Student: The target is a DUF2237 domain-containing protein from Acinetobacter: MSYHPDPELNRLNVLGGALASCCFDPITGYYRDGFCHTGYADVGLHTVCAQMTSEFLSFSQRVGNDLTTPLPEVGFAGLQPGDFWCICVTRWVEAYQHQVAPPVKIHACHESVLQFVELETLMEYAV

The starting nanobody, numbered sequentially along its chain, is: QVQLVESGGGLVQPGRSLRLSCAASGYKYRINSMAWYRQAPGKQRELVASIILGVSTTYADSVKGRFTISRDNGKNTVYLQMNSLKPEDTAVYYCNVLANRYWGQGTQVTVSS

Folding the sequences together gives this model.
Amino acid sequence: MSYHPDPELNRLNVLGGALASCCFDPITGYYRDGFCHTGYADVGLHTVCAQMTSEFLSFSQRVGNDLTTPLPEVGFAGLQPGDFWCICVTRWVEAYQHQVAPPVKIHACHESVLQFVELETLMEYAV
Amino acid sequence: QVQLVESGGGLVQPGRSLRLSCAASGYKYRINSMAWYRQAPGKQRELVASIILGVSTTYADSVKGRFTISRDNGKNTVYLQMNSLKPEDTAVYYCNVLANRYWGQGTQVTVSS
Repeated sequence: MSYHPDPELNRLNVLGGALASCCFDPITGYYRDGFCHTGYADVGLHTVCAQMTSEFLSFSQRVGNDLTTPLPEVGFAGLQPGDFWCICVTRWVEAYQHQVAPPVKIHACHESVLQFVELETLMEYAV
Repeated sequence: QVQLVESGGGLVQPGRSLRLSCAASGYKYRINSMAWYRQAPGKQRELVASIILGVSTTYADSVKGRFTISRDNGKNTVYLQMNSLKPEDTAVYYCNVLANRYWGQGTQVTVSS
């Protein structure tokens, strides 16, 4: 019995509209197509389009989610403050609970984010 | 509006077990961020266990190996199975969903001979 359809496969944002692009330079998204959509292979659920801050990047490094060190073997150049990136929803929630959540591009956050955090909470971080 | 209904608390002897339940209703989406906290008299509220889709379950050190958090795949319901209960586990237990957004009223667990 499931009364919650699996929204991971749609292209809707948290406001119920069409998912907007997050960023093409650096090119982001689990599928590296600039969008924070997901699929069954994306176990990390890279569905939050977040704007990097120094505080979030530093926190992320401390908790084992290093977003600044380049990983050339997978084409990851490392992030700087101001960059937009599709991050794992659980990493955004972790940062939120430690009071260092980064701002988000609300129209580029996938609807499935709402399984982890309520829309009004996410809207407090919209840019 | 989201409502949380907790059940399963009570008075038990040391070494016994209890199972806490928390059912969330009134939310449009499946809830994949759920936790149990507890607060003993004179102490700060502390995380007991969390179950978040895509993240390994987390337990406080004092309950590892004795407590198990789980959820119903078809419902927005989270459980806490508490085995081998000790007097130190005496507290009000709170259900939490959606990253500290919604809290239950709390259910008392008392472990005493």

How does it sit?

Tutor: Binder N32, S33, I52, L53 and L98 gather around target F116. In CDR1, Y27 hydrogen-bonds to the target's L114 backbone, Y29 to E111 and N32 to Q115. In CDR3, R101 forms a salt bridge with target E118, and Y102 hydrogen-bonds to it. All structures and outcomes here are computed rather than measured.

Student: Is Y27V, L98D and R101N predicted to enhance affinity, harm it or be neutral?

Tutor: Harm it greatly, leaving no reliable pose. Valine cannot make Y27's hydrogen bond, and asparagine lacks the charge for target E118. Aspartate also puts a charge where L98 meets the target's nonpolar F116 and V117, which is probably costly.

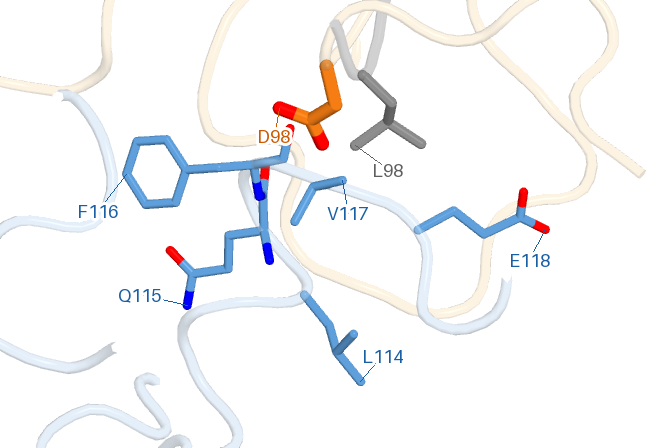
L98D overlaid on the earlier pose near target F116 and V117, with the old side chain gray, the new orange and target residues blue. These views use one predicted model apiece and draw its polar contacts as dashes; the description keeps to bonds found in a majority of the models.

Student: Tell me if I31T, N32P and R101H compromise predicted binding.

Tutor: Yes, severely, and the placement becomes uncertain. I31 only grazes target Q115, but N32 bonds to it through both backbone and side chain. Proline has no backbone NH to donate, and mostly neutral histidine probably cannot sustain R101's salt bridge.

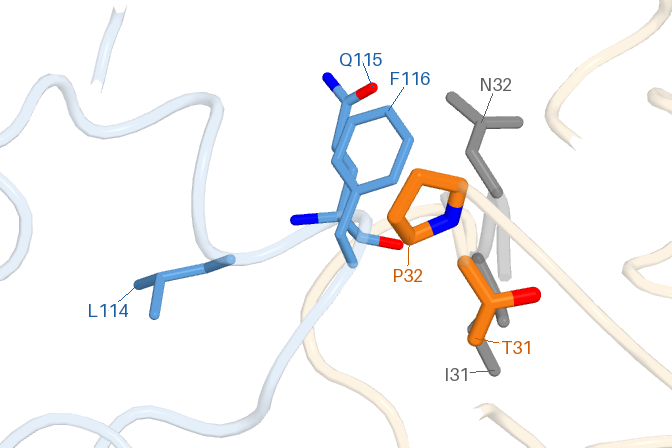
N32P and I31T overlaid on the earlier pose near target Q115 and F116.

Student: Do G54S, L98G and N100F make a better predicted binder?

Tutor: No, a far worse one, without a dependable pose. G54 and N100 make little or no contact, while glycine at 98 removes the side chain covering target F116 and V117, plausibly leaving a gap.

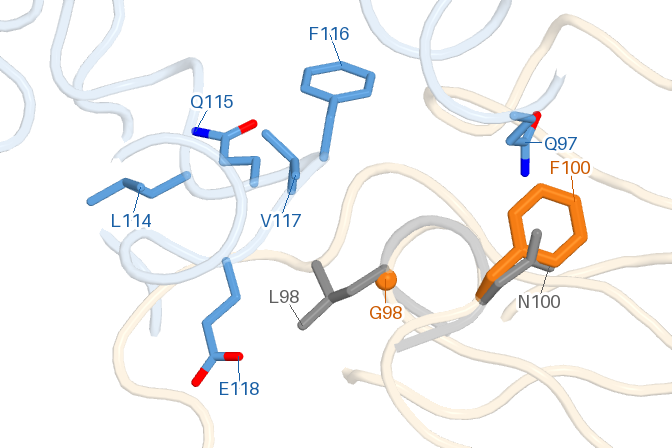
N100F and L98G overlaid on the earlier pose near target Q97, F116 and V117.

Student: With R30S, N32L and N100G, which way does predicted binding move?

Tutor: Upward, making this the working design. S30 rests against target Q115, which R30 only brushed. L32 keeps the backbone bond to Q115 and lies against both Q115 and F116, perhaps a better use of that surface. G100 makes only slight contact.

The pose also shifts. Binder L47 and S50 reach target Q97, L98 bonds backbone to backbone with E118, and R101 moves its salt bridge from E118 to E124, while Y102 loses its hydrogen bond. No single change can take the credit.

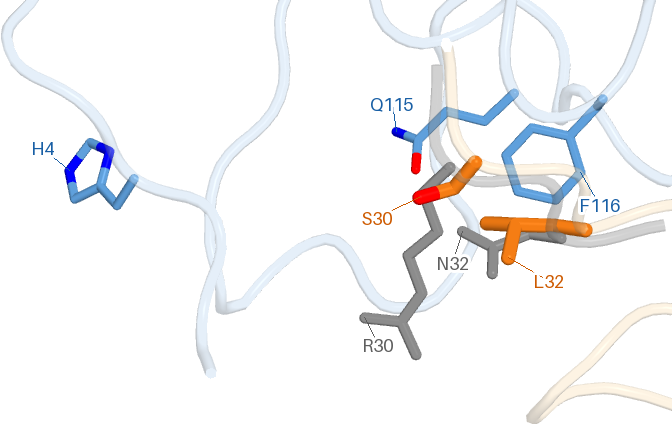
N32L and R30S beside target Q115 and F116.

Student: Are Y27L, I52T and R101N likely to reinforce the interaction?

Tutor: No, they are predicted to undermine it badly, and no clear pose emerges. Leucine cannot hydrogen-bond like Y27, threonine offers target T90 and F116 less nonpolar surface than I52, and asparagine cannot form the salt bridge to E124.

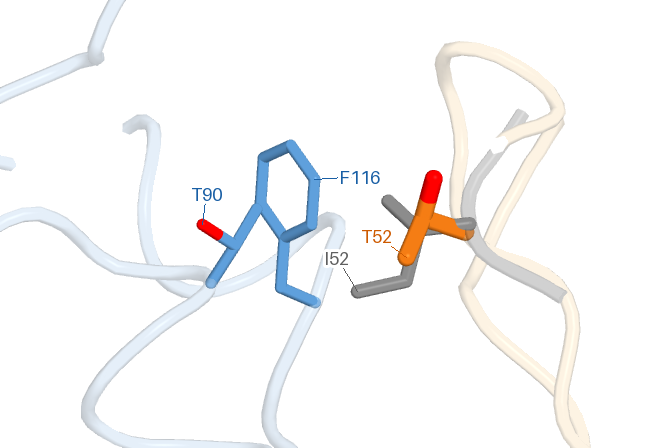
I52T overlaid on the earlier pose near target T90 and F116.

Student: How would you classify the predicted effect of Y27E, L98I and R101Q?

Tutor: Strongly detrimental, with the placement unresolved. Glutamate replaces Y27's ring with a negative charge near an already acidic surface, and glutamine drops R101's positive charge. Isoleucine branches closer to the backbone than L98 and may fit target F116 and V117 less well.

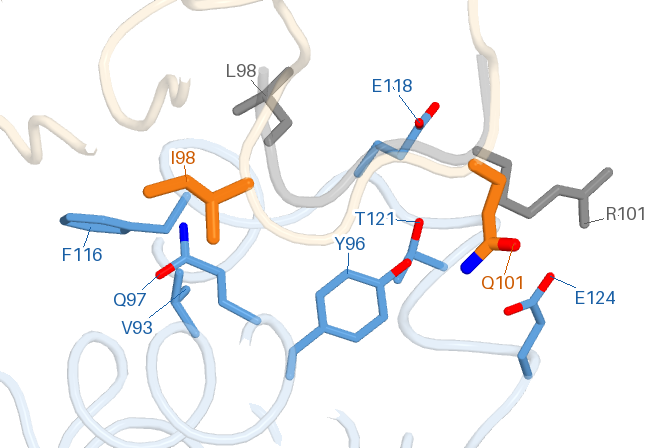
L98I and R101Q overlaid on the earlier pose near target F116, E118 and E124.

Student: Is modelled binding compromised by Y29P, L98Y and R101Y?

Tutor: Yes, heavily, and no pose is trustworthy. Proline removes the ring lying on target L114. Tyrosine may be too bulky for L98's place, and at 101 it cannot balance the charge of target E124.

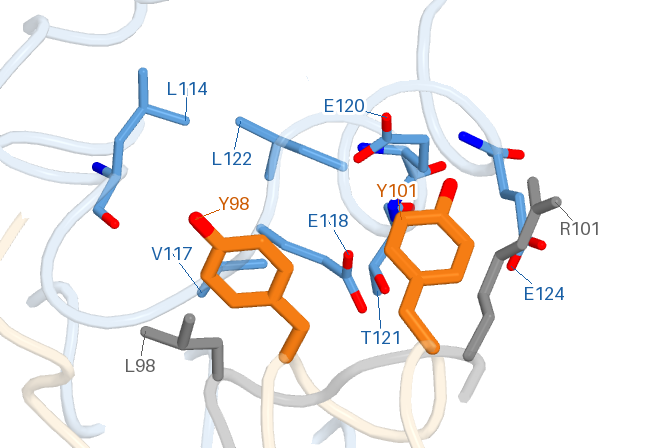
L98Y and R101Y overlaid on the earlier pose near target V117, E118 and E124.

Student: Would L32Q, A99S and R101N be expected to give a better binder?

Tutor: No, a much poorer one, with no settled pose. Glutamine and serine add polarity where L32 meets target F116 and A99 meets Y96. Since polar N32 serves in the starting design, losing R101's salt bridge may matter more.

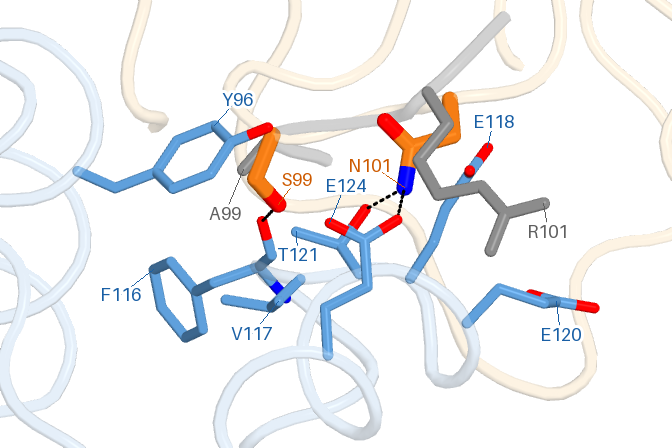
A99S and R101N near target Y96, E118 and E124.

Student: What direction does predicted binding take with S30R, M34W and T58N?

Tutor: Steeply downward, and the pose is uncertain. Only S30 touches the target, at Q115, and the starting design accommodates arginine there, so contacts explain little. Position 34 usually points into a nanobody's core, where tryptophan might disturb CDR1.

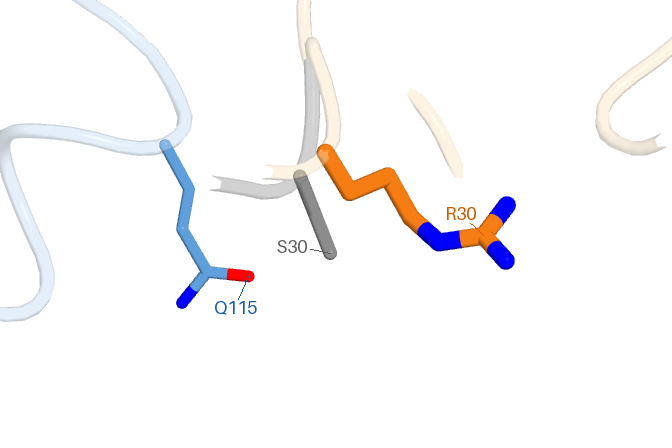
S30R overlaid on the earlier pose near target Q115.

Student: Should Y27H, Y29D and S50G reinforce the interaction?

Tutor: No, the prediction is far weaker. Both tyrosines engage target L114, but neither replacement keeps a steady contact, and G50 loses serine's hydrogen bond to Q97. Binder L47, I52 and L53 gain contacts elsewhere, apparently too little to compensate.

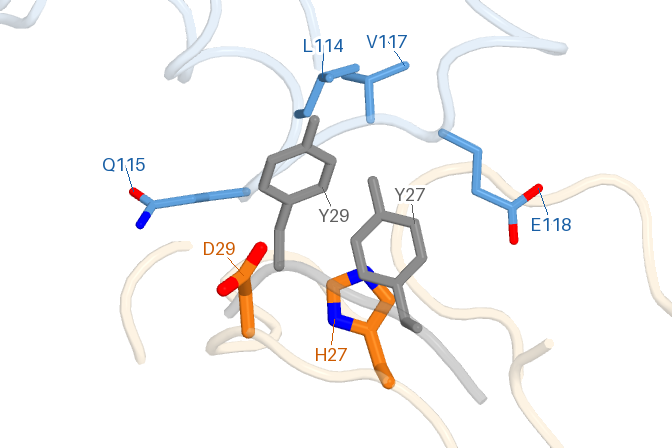
Y27H and Y29D near target L114 and Q115.

Student: Are L98I, A99G and G100T enhancing, neutral or detrimental in the prediction?

Tutor: Very detrimental, with no convincing pose. Glycine removes A99's methyl group from against target Y96, and two residues branched near the backbone may reshape CDR3 where it bonds to target E118 and T121.

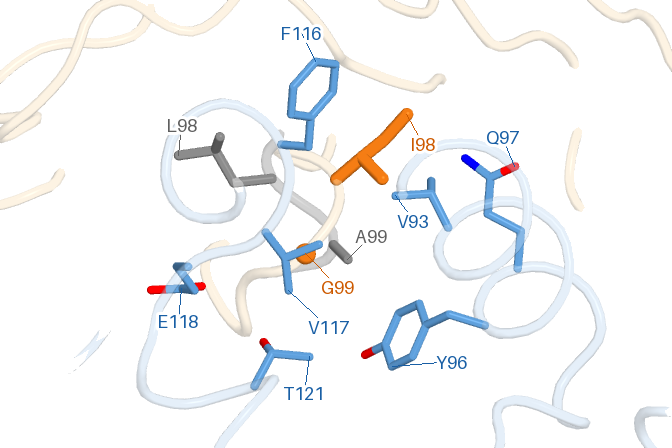
L98I and A99G overlaid on the earlier pose near target Y96, F116 and V117.

Student: Tell me whether Y29R, S33N and G100K weaken predicted binding.

Tutor: Yes, greatly. R29 still lies on target L114, N33 adds a hydrogen bond to the F116 backbone, and R101 and Y102 regain their bonds to E118. However, K100 finds no steady partner, S30 leaves target Q115, and L47 and S50 leave Q97. These mixed contacts don't account for so large a drop.

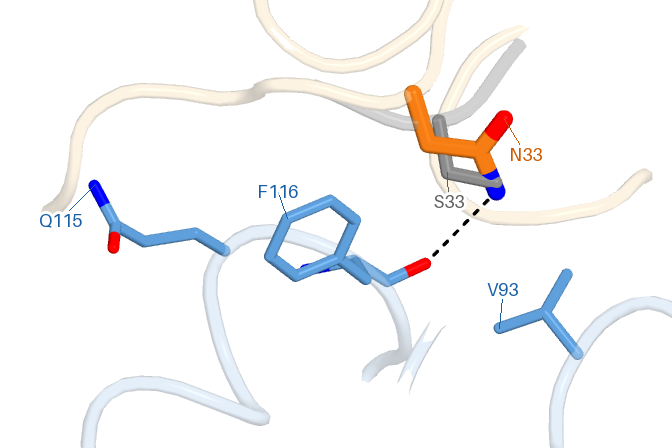
S33N beside target Q115 and F116.

Student: Do K28R, S30R and G100P improve the modelled binder?

Tutor: No, it is far worse and cannot be placed reliably. K28 has no steady contact, S30 touches target Q115, and G100 only skims Y96, E118 and T121. Contacts say little here, though proline may restrict the bend of CDR3.

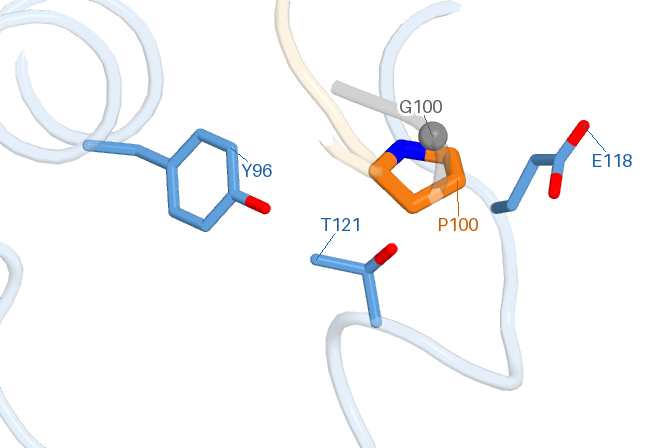
G100P near target Y96, E118 and T121.

Student: For S30L, L53G and S56N, what is the predicted direction?

Tutor: Binding improves, and this becomes the working design. Where S30 rested on target Q115, L30 bonds to it through the backbone and reaches target S2. G53 grazes F116, where L53 no longer had steady contact, and position 56 stays out of contact.

Binder Y29 also gains target Y3, and R101 and Y102 bond to E118 again, though the L47 and S50 contacts with Q97 go. The wider hold on the target's N-terminus may help, but the changes come together.

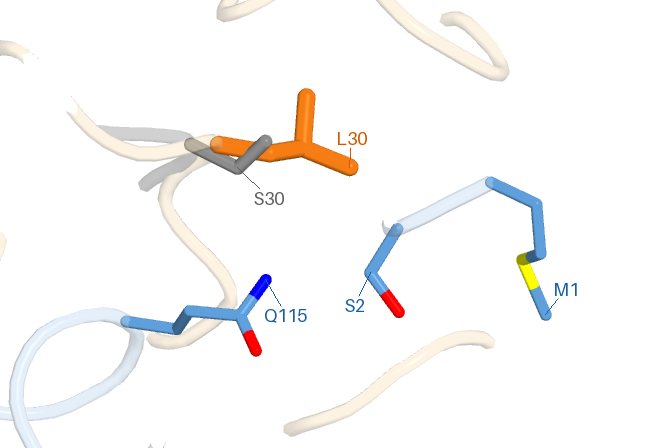
S30L beside target M1, S2 and Q115.

Student: Is the interaction likely to be strengthened by Y27N, I52F and G53W?

Tutor: No, it is predicted to suffer greatly, with no credible pose. Asparagine is probably too short for Y27's bond to target L114, and two large rings may crowd the space by T90 and F116.

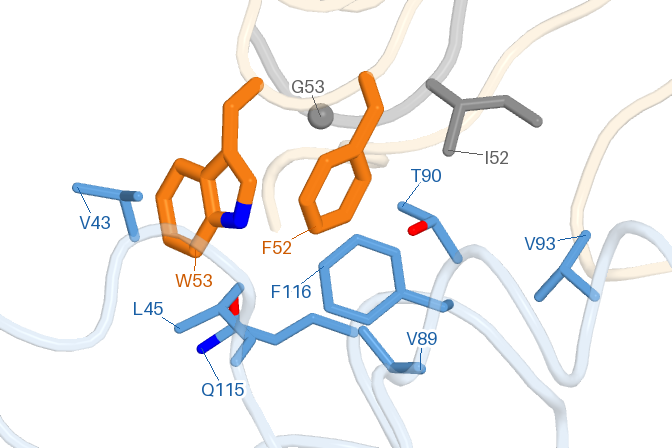
I52F and G53W near target T90, V93 and F116.

Student: Classify the expected effect of I31A, G53V and A99V.

Tutor: Sharply detrimental, and the pose is doubtful. All three original residues touch the target only lightly, so lost contacts hardly explain it. Valine at 99 may be too wide between target V93, Y96 and F116.

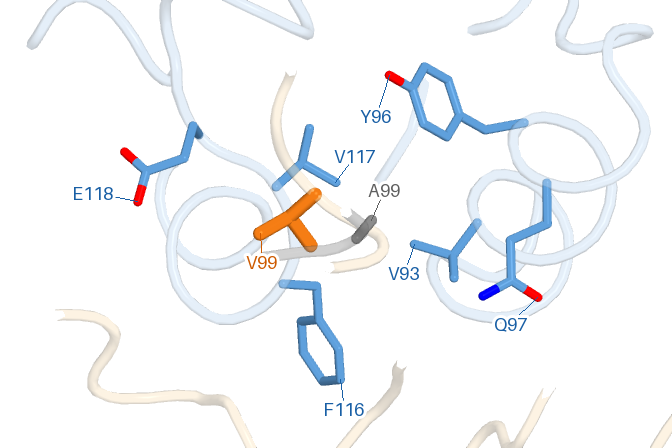
A99V among target V93, Y96 and F116.

Student: Do L30V, L32N and I52L compromise predicted binding?

Tutor: Yes, severely; no firm pose remains. Valine may fall short of target S2, asparagine gives up leucine's nonpolar surface against Q115 and F116, and leucine alters the shape I52 presents to T90 and F116. Even mild changes can be costly together.

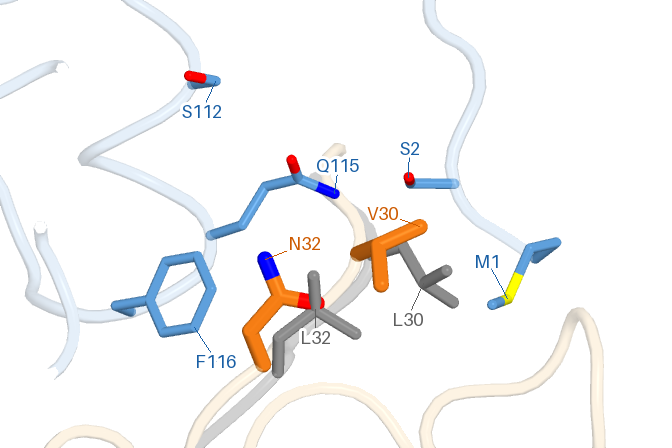
L32N and L30V overlaid on the earlier pose near target S2, Q115 and F116.

Student: Are Y27N, Y29H and R101S expected to make it a better binder?

Tutor: No, a far weaker one, with an undefined pose. Smaller side chains probably cannot match Y27's reach to target L114 or Y29's spread across Y3, E111 and L114. Serine forfeits the salt bridges to E118 and E120.

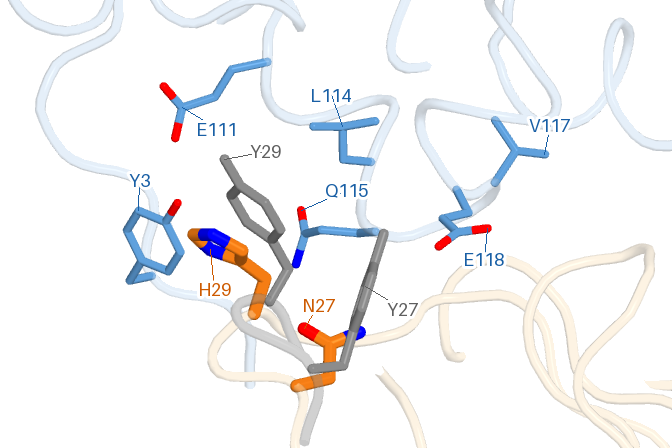
Y29H and Y27N overlaid on the earlier pose near target Y3, E111 and L114.

Student: Which way do Y29F, L30E and L32Y move predicted binding?

Tutor: Far downward, without a secure pose. Phenylalanine keeps Y29's ring but loses its hydroxyl beside target E111. Glutamate puts a charge where L30 meets S2, and tyrosine may overfill L32's place against Q115 and F116.

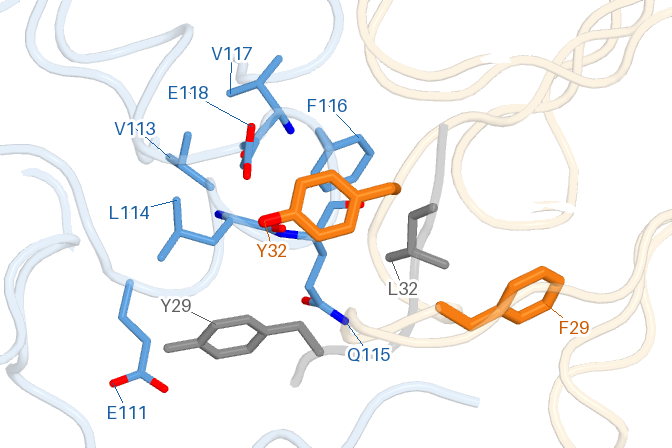
L32Y and Y29F overlaid on the earlier pose near target E111, Q115 and F116.

Student: So which design is best overall?

Tutor: The working design, carrying R30L, N32L, L53G, S56N and N100G relative to the start. It is predicted to bind far better than the starting design, with a confidently modelled interface: QVQLVESGGGLVQPGRSLRLSCAASGYKYLILSMAWYRQAPGKQRELVASIIGGVNTTYADSVKGRFTISRDNGKNTVYLQMNSLKPEDTAVYYCNVLAGRYWGQGTQVTVSS

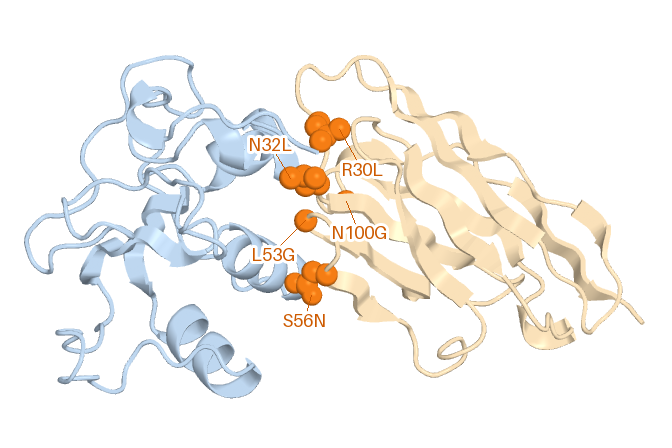
The final complex, with the target pale blue, the binder pale orange and side chains differing from the start as orange spheres.

Student: What does this target want from a binder?

Tutor: The predictions favor a close fit along the target's L114 to E118 stretch. Around F116, they favor medium-sized nonpolar side chains at binder L32, I52 and L98, with S33 bonding to the target backbone. On one flank, Y27 and Y29 hold target L114, while L30 reaches S2 and bonds to Q115. On the other, positively charged R101 pairs with target E118 and E120, and Y102 adds a hydrogen bond.

They disfavor replacing either CDR1 tyrosine, removing R101's charge, putting charge or large rings around target F116, and introducing proline into these loops. Small residues at binder 99 and 100 look safest. Because every design combines changes, these preferences are inferred from patterns, and none is isolated.